# Substitutions in an antibody against Pantoea DNA polymerase V

The starting design is an antibody Fv that sits against helices, strands and loops of its target, DNA polymerase V from Pantoea. The sequence shown may be a single domain of that protein.

Target: MLRECEKEVAFRNAIRRDAKGRCTVMTVDFVQELAKLNWHFTLKEANRWVEIYICTFRDVSTKEGEERTFQVFSPSGSV

Starting design: VH: QVQLQQSGAELVRPGTSVKISCKASGYEFGYQNAGWVKQRPGHGLEWIGDIDIGDDETNYNEKFKGKATLTADTSSSTAYMQLSSLTSEDSAVYFCATADVIDFYWGQGTTLTVSS VL: DIQMTQSSSSFSVSLGDRTTITCKASEDIDYKLAWFQQKPGNAPRLLISGASSLQTGVPSRFSGSGSGKDYTLSITSLQTEDVATYYCQQFKKRQPTFGGGTKLEIK

Predicted starting complex, target first:
């Protein structure tokens, strides 16, 4: 499997659903899934990867810090 | 594989309304959102608004407030866009789209022609 | 709102040539740029996210680059199936916006 494909697999494996059923990824979970595939990202590296490469999710975190929460984003502007 | 099927082409008169549907199938994670895009012939893409299917929460591009109304029917996995007070400026191809993980899935488009 | 400008509305190109399409944002978008391909009668197709990351199934003759406000899509060794309109899109702000599109035509 190509290295970028493994990061996408880790992202998919980190998906959880919120109370409304919306797909959500927490950076802590994404880092743990990456580590299962031998990708050892810091929280900062994982957040940067999501922000750049996952154009379908947006940061919806309510707290400051590197433990972020990303949620699938409707195709036009909300968050 | 996610598929979005839109309702067929519409030819309507100015001042009327039209309702375009977008039915989703093939979701692994379920139909969670629908966005709508306007494409005028020979022009770019313009985002109209979106709806969260689970709670019907809507968000509109300011330019389309009062023009477009977005609704959804969770039981049939169908999103709707109603366009009101139609003018020739509303003649366009309209796409629905959904964000799913790392990609966007798009309907085939619905051509609307508003003609005197 | 962030405006996305594609300065050329169309290019006439020859098969096998290298082609570059440009996109300029009204403010720094920090690589949060996607490229879409649309053939007549079809919906758009996502080619590139993160300014440079090819989606699965996109031929390696496509590449993206740029930073800040200025981004490019390059196609090496142009093929007949690459004749399409190409749109850039920013996803830095909550509301994404698109460029006006650049149509590739065969000479």
């Amino acid at each position: 499997m190509l290295r970028e494909c493994e990061k996408e697999v880790a992202f998919r494996n980190a998906i959880r659903r919120d109370a409304k059923g919306r797909c959500t990824v927490m950076t802590v979970d994404f880092v743990q899934e990456l580590a299962k595939l031998n990708w050892h990202f810091t929280l900062k590296e994982a957040n940067r990867w999501v922000e750049i490469y996952i154009c379908t999710f947006r940061d919806v975190s309510t707290k400051e810090g590197e433990e972020r929460t990303f949620q699938v984003f409707s195709p036009s502007g909300s968050v | 594989q996610v598929q979005l099927q839109q309702s067929g082409a519409e030819l309507v008169r100015p001042g009327t309304s039209v309702k375009i549907s977008c039915k989703a199938s093939g979701y692994e994670f379920g139909y969670q959102n629908a966005g709508w895009v306007k494409q005028r012939p020979g022009h770019g893409l313009e985002w109209i608004g979106d709806i969260d299917i689970g709670d019907d929460e809507t968000n509109y591009n300011e330019k389309f407030k009062g023009k477009a109304t977005l609704t959804a029917d969770t039981s049939s996995s169908t999103a709707y866009m109603q366009l009101s007070s139609l003018t020739s400026e509303d003649s366009a191809v309209y796409f629905c789209a959904t964000a799913d993980v790392i990609d966007f899935y798009w309907g085939q488009g619905t051509t609307l022609t508003v003609s005197s | 709102d962030i405006q996305m400008t594609q300065s050329s509305s169309s290019f006439s190109v020859s098969l096998g040539d290298r082609t570059t399409i440009t996109c300029k944002a009204s403010e720094d978008i920090d690589y949060k740029l996607a490229w879409f391909q649309q053939k007549p009668g079809n919906a758009p197709r996502l080619l590139i996210s993160g300014a440079s990351s090819l989606q699965t199934g996109v031929p390696s003759r496509f590449s993206g680059s740029g930073s800040g406000k200025d981004y490019t899509l390059s196609i090496t060794s142009l093929q007949t199936e690459d004749v399409a309109t190409y749109y850039c899109q920013q996803f830095k702000k909550r509301q994404p916006t698109f460029g006006g599109g650049t149509k590739l035509e065969i000479k």

The prefixes H: and L: mark the antibody's heavy and light chains, and unprefixed residues belong to the target. Numbering runs sequentially along each chain. All structures and outcomes here are computed predictions, plausible but untested by experiment.

In CDR-H3, H:Val101 rests against Phe11, Arg12 and Ile15, and its backbone hydrogen-bonds to Thr56. H:Phe29 lies against Ile15 and Cys23, while aspartates in CDR-H2 pair with Lys20 and Arg22. The light chain covers much of the stretch from Arg48 to Cys55. Each variant is made from, and compared with, the working design, meaning the best so far.

## Variant 1: H:N33D and H:F104E

Problem: H:Asn33 grazes Val72 through Pro75, and H:Phe104 lies against Cys55 and Thr56. What happens when both become acidic?

Solution: Predicted affinity is lower, and the pair is dropped. The model cannot place this variant reliably, so its contacts are unknown. The cost of burying new charges may be responsible, but neither substitution can be singled out.

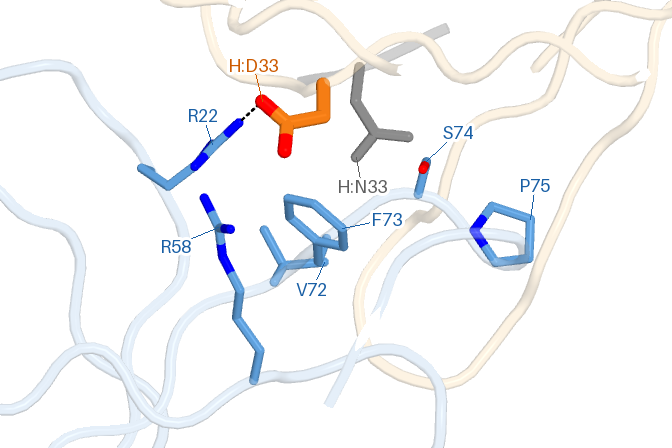
H:N33D is shown with the old side chain gray, the new one orange, and target residues Arg22, Arg58 and Val72 through Pro75 blue. In every panel, a dashed line is a polar contact in that particular model; only those that persist from model to model count as bonds in the text.

## Variant 2: L:K92R

Problem: L:Lys92 in CDR-L3 has no consistent contact with the target. Does arginine make a difference?

Solution: Computed binding is essentially unchanged, and lysine stays. Arginine finds no partner either, probably because it offers the same charge in the same unengaged spot.

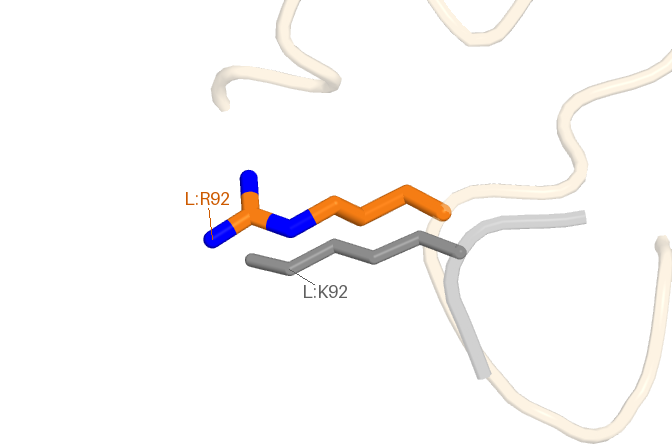
L:K92R is shown with no target residue near enough to draw.

## Variant 3: H:E28F and H:G35E

Problem: Neither H:Glu28 nor H:Gly35 in CDR-H1 steadily touches the target. How do phenylalanine and glutamate fare in their places?

Solution: Predicted affinity is probably lower, so neither is kept. H:Phe28 makes no lasting contact, and H:Glu35 only brushes Phe73. A charged side chain may fit poorly where glycine had none, though the two effects cannot be separated.

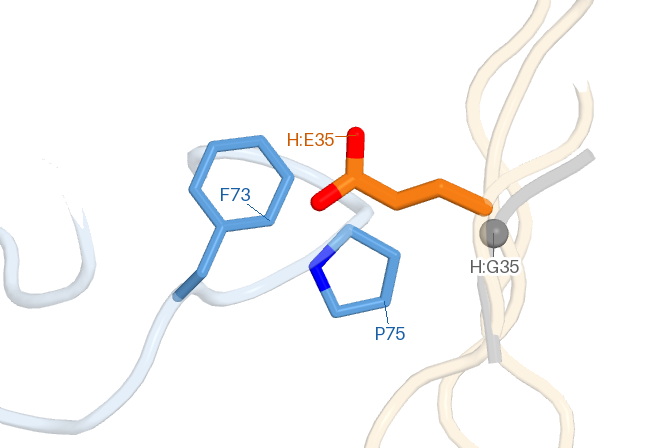
H:G35E appears with target residues Phe73 and Pro75.

## Variant 4: L:P96M

Problem: L:Pro96 in CDR-L3 has no regular partner on the target. What does a longer, flexible methionine do?

Solution: The variant is predicted to bind about as tightly and is set aside. Methionine reaches Phe73 and Pro75, so added contact alone need not raise predicted affinity.

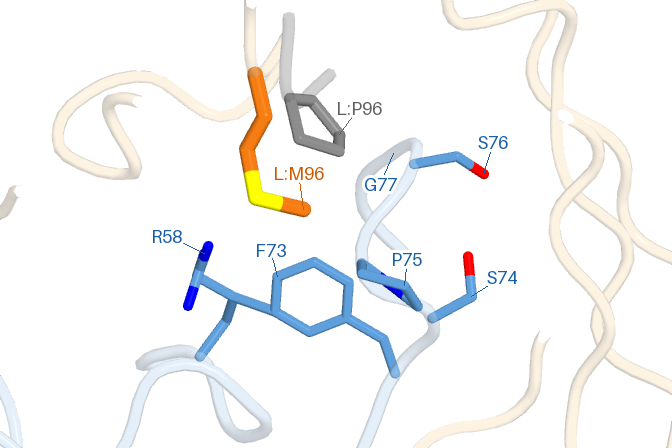
L:P96M appears with target residues Arg58 and Phe73 through Gly77.

## Variant 5: H:Q32S

Problem: H:Gln32 in CDR-H1 touches Cys23 and hydrogen-bonds to its backbone. What follows from shortening it to serine?

Solution: Computed binding holds level, and glutamine remains. Serine gives up Cys23 and only skims Gly21, Arg22 and Val72. The lost hydrogen bond may be worth little more than one to water.

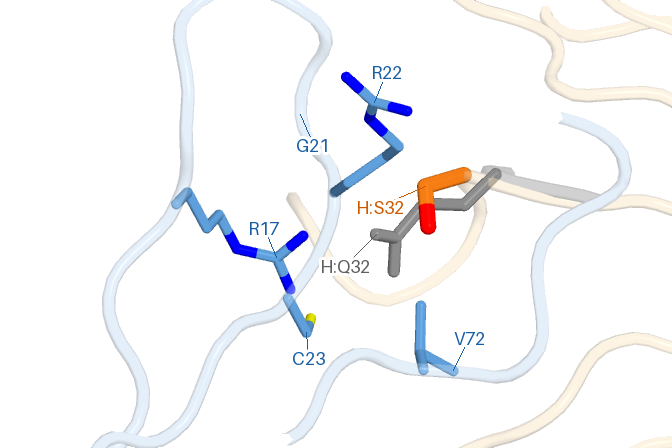
H:Q32S is drawn among target residues Gly21, Arg22, Cys23 and Val72.

## Variant 6: L:S53M and L:P96G

Problem: L:Ser53 in CDR-L2 touches the target's Tyr53, while L:Pro96 has no steady partner. What do methionine and glycine, respectively, bring?

Solution: Together they are predicted to boost binding, and both enter the working design. L:Met53 still meets Tyr53, and L:Gly96 remains unengaged. Methionine may cover the aromatic ring better, or glycine may relax CDR-L3, but the credit cannot be divided.

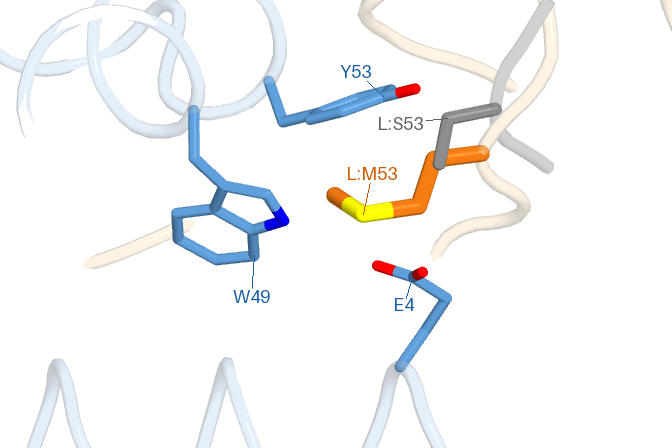
L:S53M is shown beside target residues Glu4, Trp49 and Tyr53.

## Variant 7: H:G54L

Problem: H:Gly54 in CDR-H2 makes only glancing contact with Lys20. What does a leucine side chain do here?

Solution: Predicted affinity is about the same, so glycine stays. Leucine leans on Arg22, and hydrogen bonds appear from H:Asp50 to Ser76 and from L:Gln89 to the Pro75 backbone. Packing is lost between H:Gln32 and Cys23 and between H:Asp55 and Lys20, perhaps cancelling the gains.

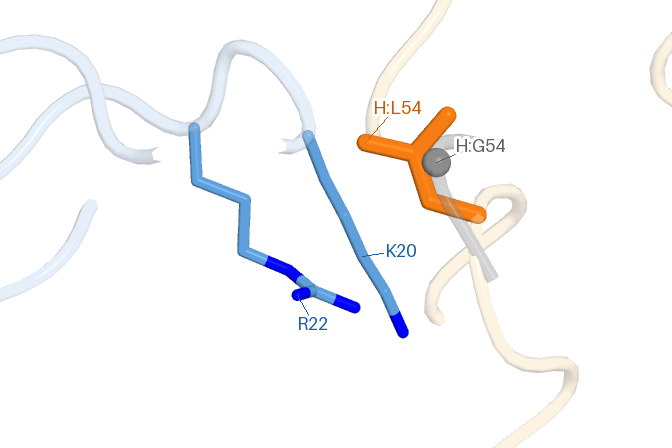
H:G54L appears with target residues Lys20 and Arg22.

## Variant 8: H:G54E

Problem: The same glycine, at the fringe of Lys20, now becomes glutamate. How does a negative charge fare?

Solution: Computed binding hardly moves, and the substitution is not kept. Glutamate only grazes Lys20, forming no salt bridge, and H:Asp55 loses its packing there. The new charge probably remains mostly in water.

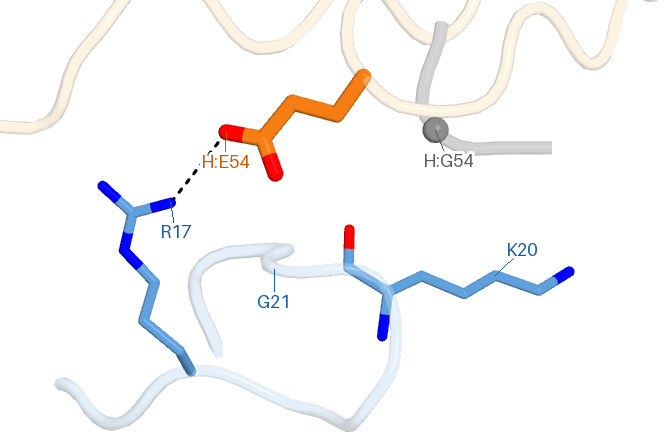
H:G54E appears with target residues Arg17, Lys20 and Gly21.

## Variant 9: L:F91Y

Problem: L:Phe91 in CDR-L3 rests against Ile52 and Cys55. What is the effect of adding tyrosine's hydroxyl?

Solution: This variant is predicted to bind more tightly and becomes the working design. Tyrosine keeps both contacts and hydrogen-bonds to the Ile52 backbone. Gaining that bond without giving up the ring likely outweighs the packing lost between H:Phe29 and Arg17 and between H:Ile102 and Ile54.

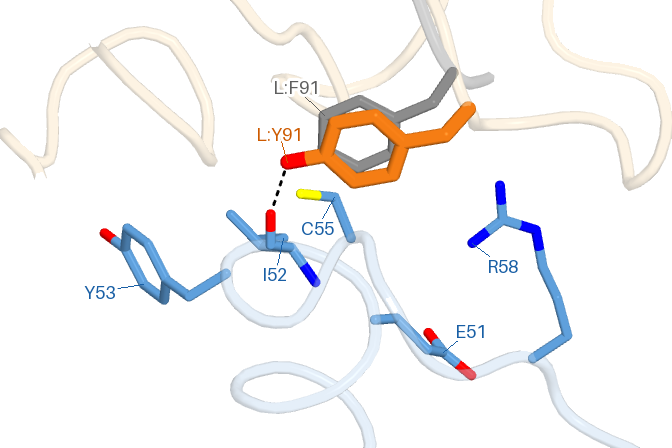
L:F91Y is drawn with target residues Glu51, Ile52, Tyr53, Cys55 and Arg58.

## Variant 10: H:N33Y

Problem: In the working design, H:Asn33 sits against Ser74. What changes with a bulky tyrosine?

Solution: Little changes in predicted affinity, and asparagine is retained. Tyrosine meets Phe73 instead, H:Gln32 gains contact with Arg22, and L:Leu46 leaves Cys55. This looks like an even trade.

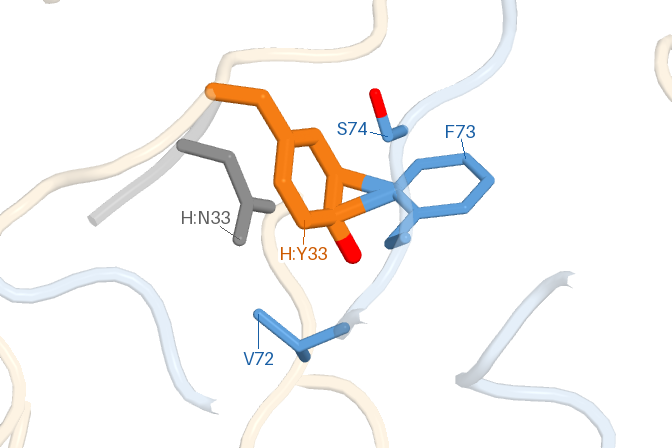
H:N33Y is shown beside target residues Val72, Phe73 and Ser74.

## Variant 11: L:Y91Q

Problem: L:Tyr91 touches Ile52 and Cys55 and hydrogen-bonds to the Ile52 backbone. How does glutamine, polar and flexible, compare?

Solution: Computed binding goes down sharply, so tyrosine stays. Glutamine keeps Cys55 but loses both interactions with Ile52, and L:Leu46 also parts from Cys55. Contacts gained elsewhere with Arg17, Ile54 and Phe73 do not compensate. The ring probably both covers this nonpolar patch and aims the hydroxyl.

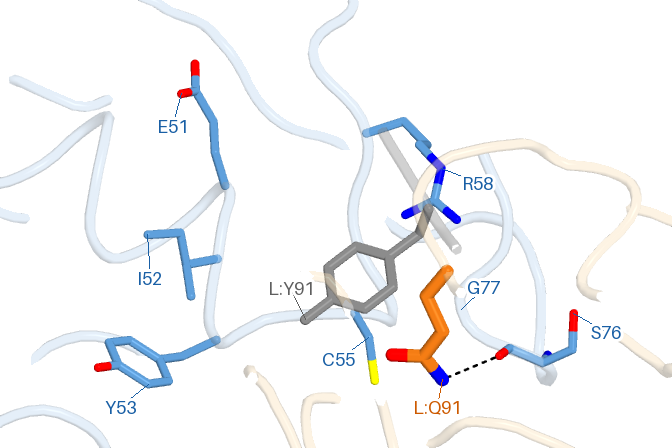
L:Y91Q appears with target residues including Ile52, Cys55 and Arg58.

## Variant 12: H:F104L

Problem: H:Phe104 in CDR-H3 now contacts Cys55, Thr56 and Pro75. What happens with leucine, smaller but still nonpolar?

Solution: Predicted affinity is similar, and phenylalanine remains. Leucine keeps only Thr56. H:Ile102 gains Phe11, Arg12 and Ile54, while H:Val101 loses Phe11 and H:Asp55 loses its packing and salt bridge with Lys20. Repacking of the loop may make up for the missing ring.

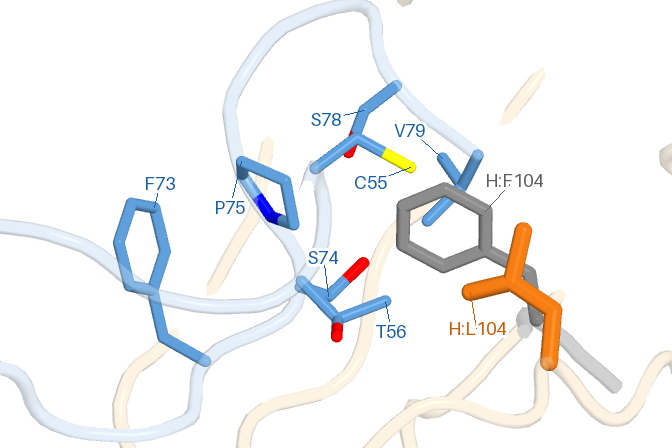
H:F104L appears with target residues including Cys55, Thr56 and Pro75.

## Variant 13: L:G50V

Problem: The backbone of L:Gly50 in CDR-L2 hydrogen-bonds to that of Ile52. What does valine do in its place?

Solution: Valine is predicted to destabilize the complex greatly and is rejected. No dependable binding arrangement emerges. The two backbones likely approach too closely to admit a branched side chain, or the loop may need a shape that glycine adopts more easily.

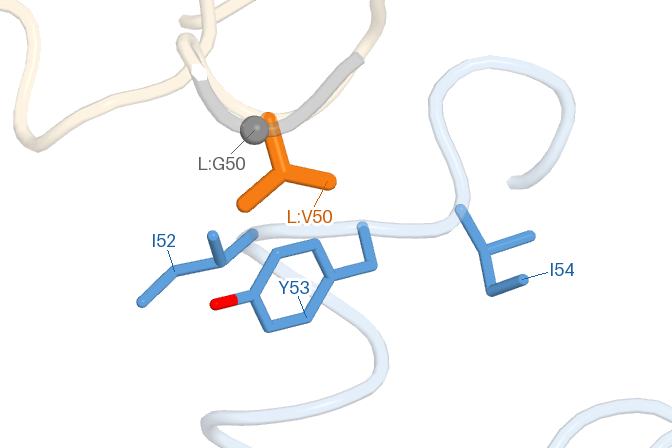
L:G50V is laid onto the earlier design's pose, beside target residues Ile52, Tyr53 and Ile54.

## Variant 14: H:Q32W and H:D55Q

Problem: H:Gln32 touches Cys23 and bonds to its backbone, and H:Asp55 forms a salt bridge with Lys20. What if they become tryptophan and glutamine?

Solution: Computed binding stays roughly where it was, and neither is adopted. Tryptophan has no steady partner, while H:Gln55 touches Lys20 without pairing charges. Both original interactions seem dispensable, although opposing effects could be hidden in the pair.

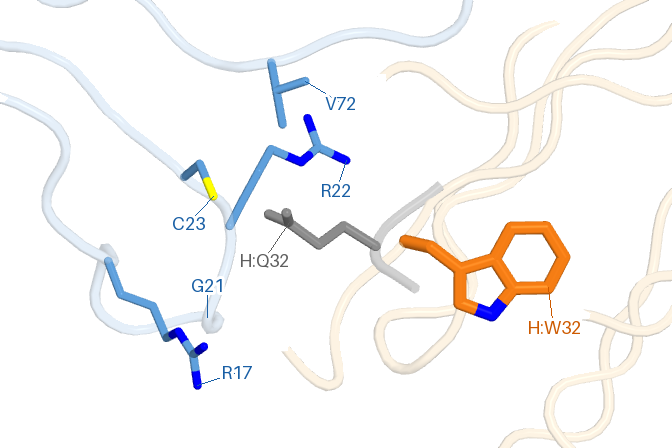
H:Q32W is drawn among target residues Arg17, Gly21, Arg22, Cys23 and Val72.

## Variant 15: L:D30N and L:S49D

Problem: L:Asp30 in CDR-L1 forms a salt bridge with Arg48, and framework residue L:Ser49 hydrogen-bonds to the Tyr53 backbone. What follows when the first loses a charge and the second gains one?

Solution: Predicted affinity is far lower, and the pair is discarded. The model settles on no reliable placement. Asparagine cannot keep the salt bridge, and aspartate may be costly to bury against the backbone, so either or both could be responsible.

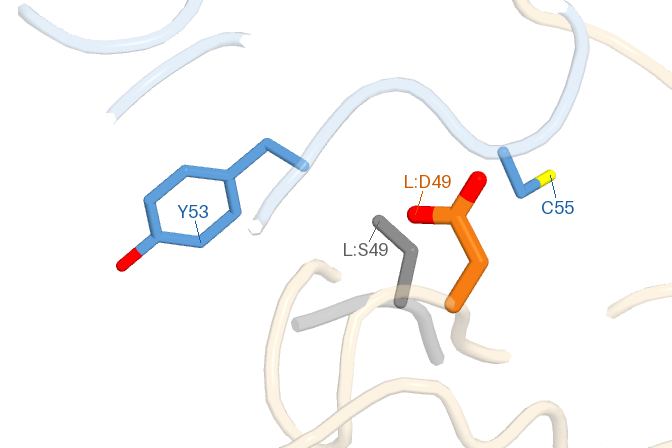
L:S49D is shown beside target residues Tyr53 and Cys55.

## Variant 16: H:A97E

Problem: H:Ala97 in CDR-H3 nestles against Pro75. How does the longer, charged glutamate fare?

Solution: The variant is predicted to bind more weakly, so alanine stays. Glutamate trades Pro75 for hydrogen bonds to Ser74 and Ser76, and contacts appear elsewhere with Arg22, Ile54 and the Pro75 backbone. These gains do not explain the decline. Stripping water from the carboxylate may cost more than the bonds repay.

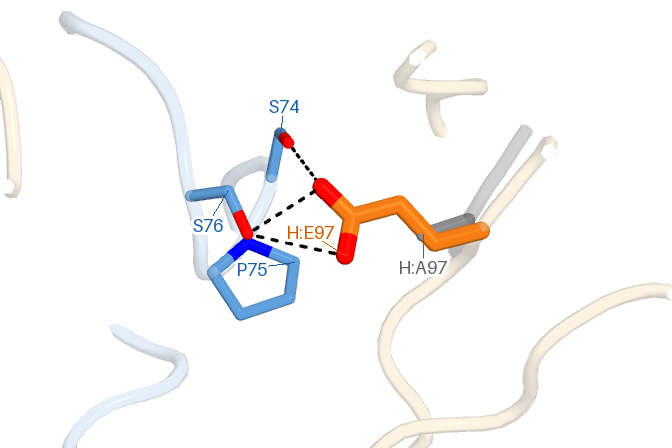
H:A97E appears with target residues Ser74, Pro75 and Ser76.

## Variant 17: H:A97W and H:F104Y

Problem: H:Ala97 and H:Phe104 both touch Pro75, and the latter also meets Cys55 and Thr56. What do tryptophan and tyrosine do here?

Solution: The pair leaves computed binding about level and is not carried forward. H:Trp97 meets Phe73, while H:Tyr104 keeps Cys55 and Thr56 and bonds to the Cys55 backbone. Both lose Pro75, which may offset the gains. Bulk at H:97 appears tolerable, at least in this pairing.

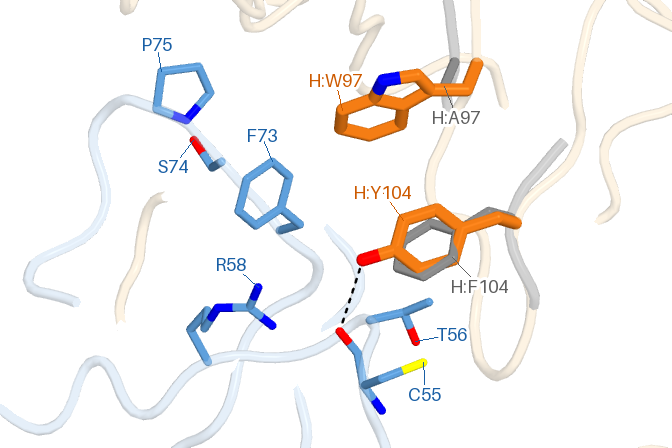
H:F104Y and H:A97W appear with target residues including Cys55, Thr56, Phe73 and Pro75.

## Variant 18: H:G54L

Problem: With L:Tyr91 in the working design, H:Gly54 has no steady target contact. What does leucine do in this setting?

Solution: Computed binding goes up, and leucine is kept. It again lies against Arg22. H:Phe29 gains Arg17, H:Gln32 gains Arg22 and H:Asn33 gains Phe73, while packing lapses between H:Asp55 and Lys20 and between L:Leu46 and Cys55. Leucine may shelter the nonpolar stem of arginine. It was neutral before L:F91Y, so its benefit may depend on how the whole antibody is seated.

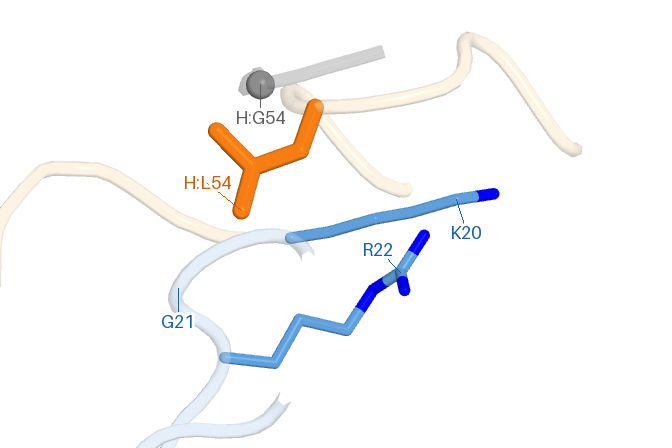
H:G54L is drawn with target residues Lys20, Gly21 and Arg22.

## The final design

The best design carries L:S53M, L:P96G, L:F91Y and H:G54L. Its predicted affinity is far higher than that of the starting design, and its interface is modelled with moderate confidence.

Final design: VH: QVQLQQSGAELVRPGTSVKISCKASGYEFGYQNAGWVKQRPGHGLEWIGDIDILDDETNYNEKFKGKATLTADTSSSTAYMQLSSLTSEDSAVYFCATADVIDFYWGQGTTLTVSS VL: DIQMTQSSSSFSVSLGDRTTITCKASEDIDYKLAWFQQKPGNAPRLLISGASMLQTGVPSRFSGSGSGKDYTLSITSLQTEDVATYYCQQYKKRQGTFGGGTKLEIK

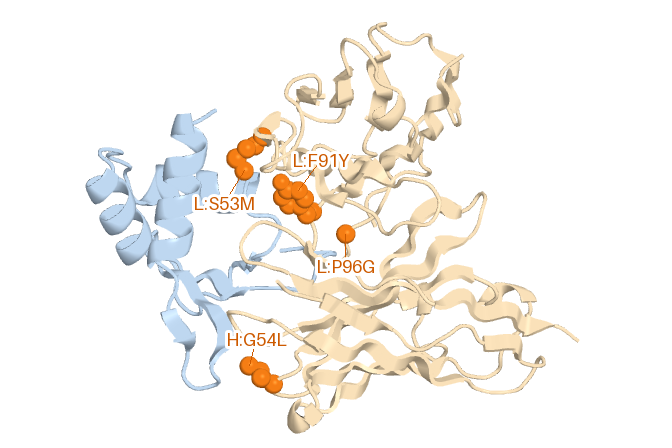
The whole final complex is shown with the target pale blue, the binder pale orange, and side chains that differ from the start as orange spheres.

## What this target wants from a binder

The clearest preferences center on Ile52, Tyr53 and Cys55. Here the predictions favor tyrosine at L:91, combining an aromatic ring with a backbone hydrogen bond, and glycine at L:50. They also favor L:Met53 together with L:Gly96, and keeping L:Asp30 and L:Ser49 for Arg48 and the Tyr53 backbone, though each pair is tested only jointly.

On the heavy chain, H:Phe29 and H:Val101 supply nonpolar contacts and backbone hydrogen bonds, but neither is varied. Arg22 is met by acidic H:Asp52 and H:Asp55, with nonpolar H:Leu54 favored once L:Tyr91 is present. H:104 accepts phenylalanine or leucine, and H:32 and L:92 tolerate the replacements tried.

The predictions argue against valine at L:50, glutamine at L:91, and new acidic residues facing the uncharged surface around Cys55 and Phe73 through Ser76. That last warning is isolated only at H:97, and rests on paired substitutions at H:33, H:35, H:104 and L:49.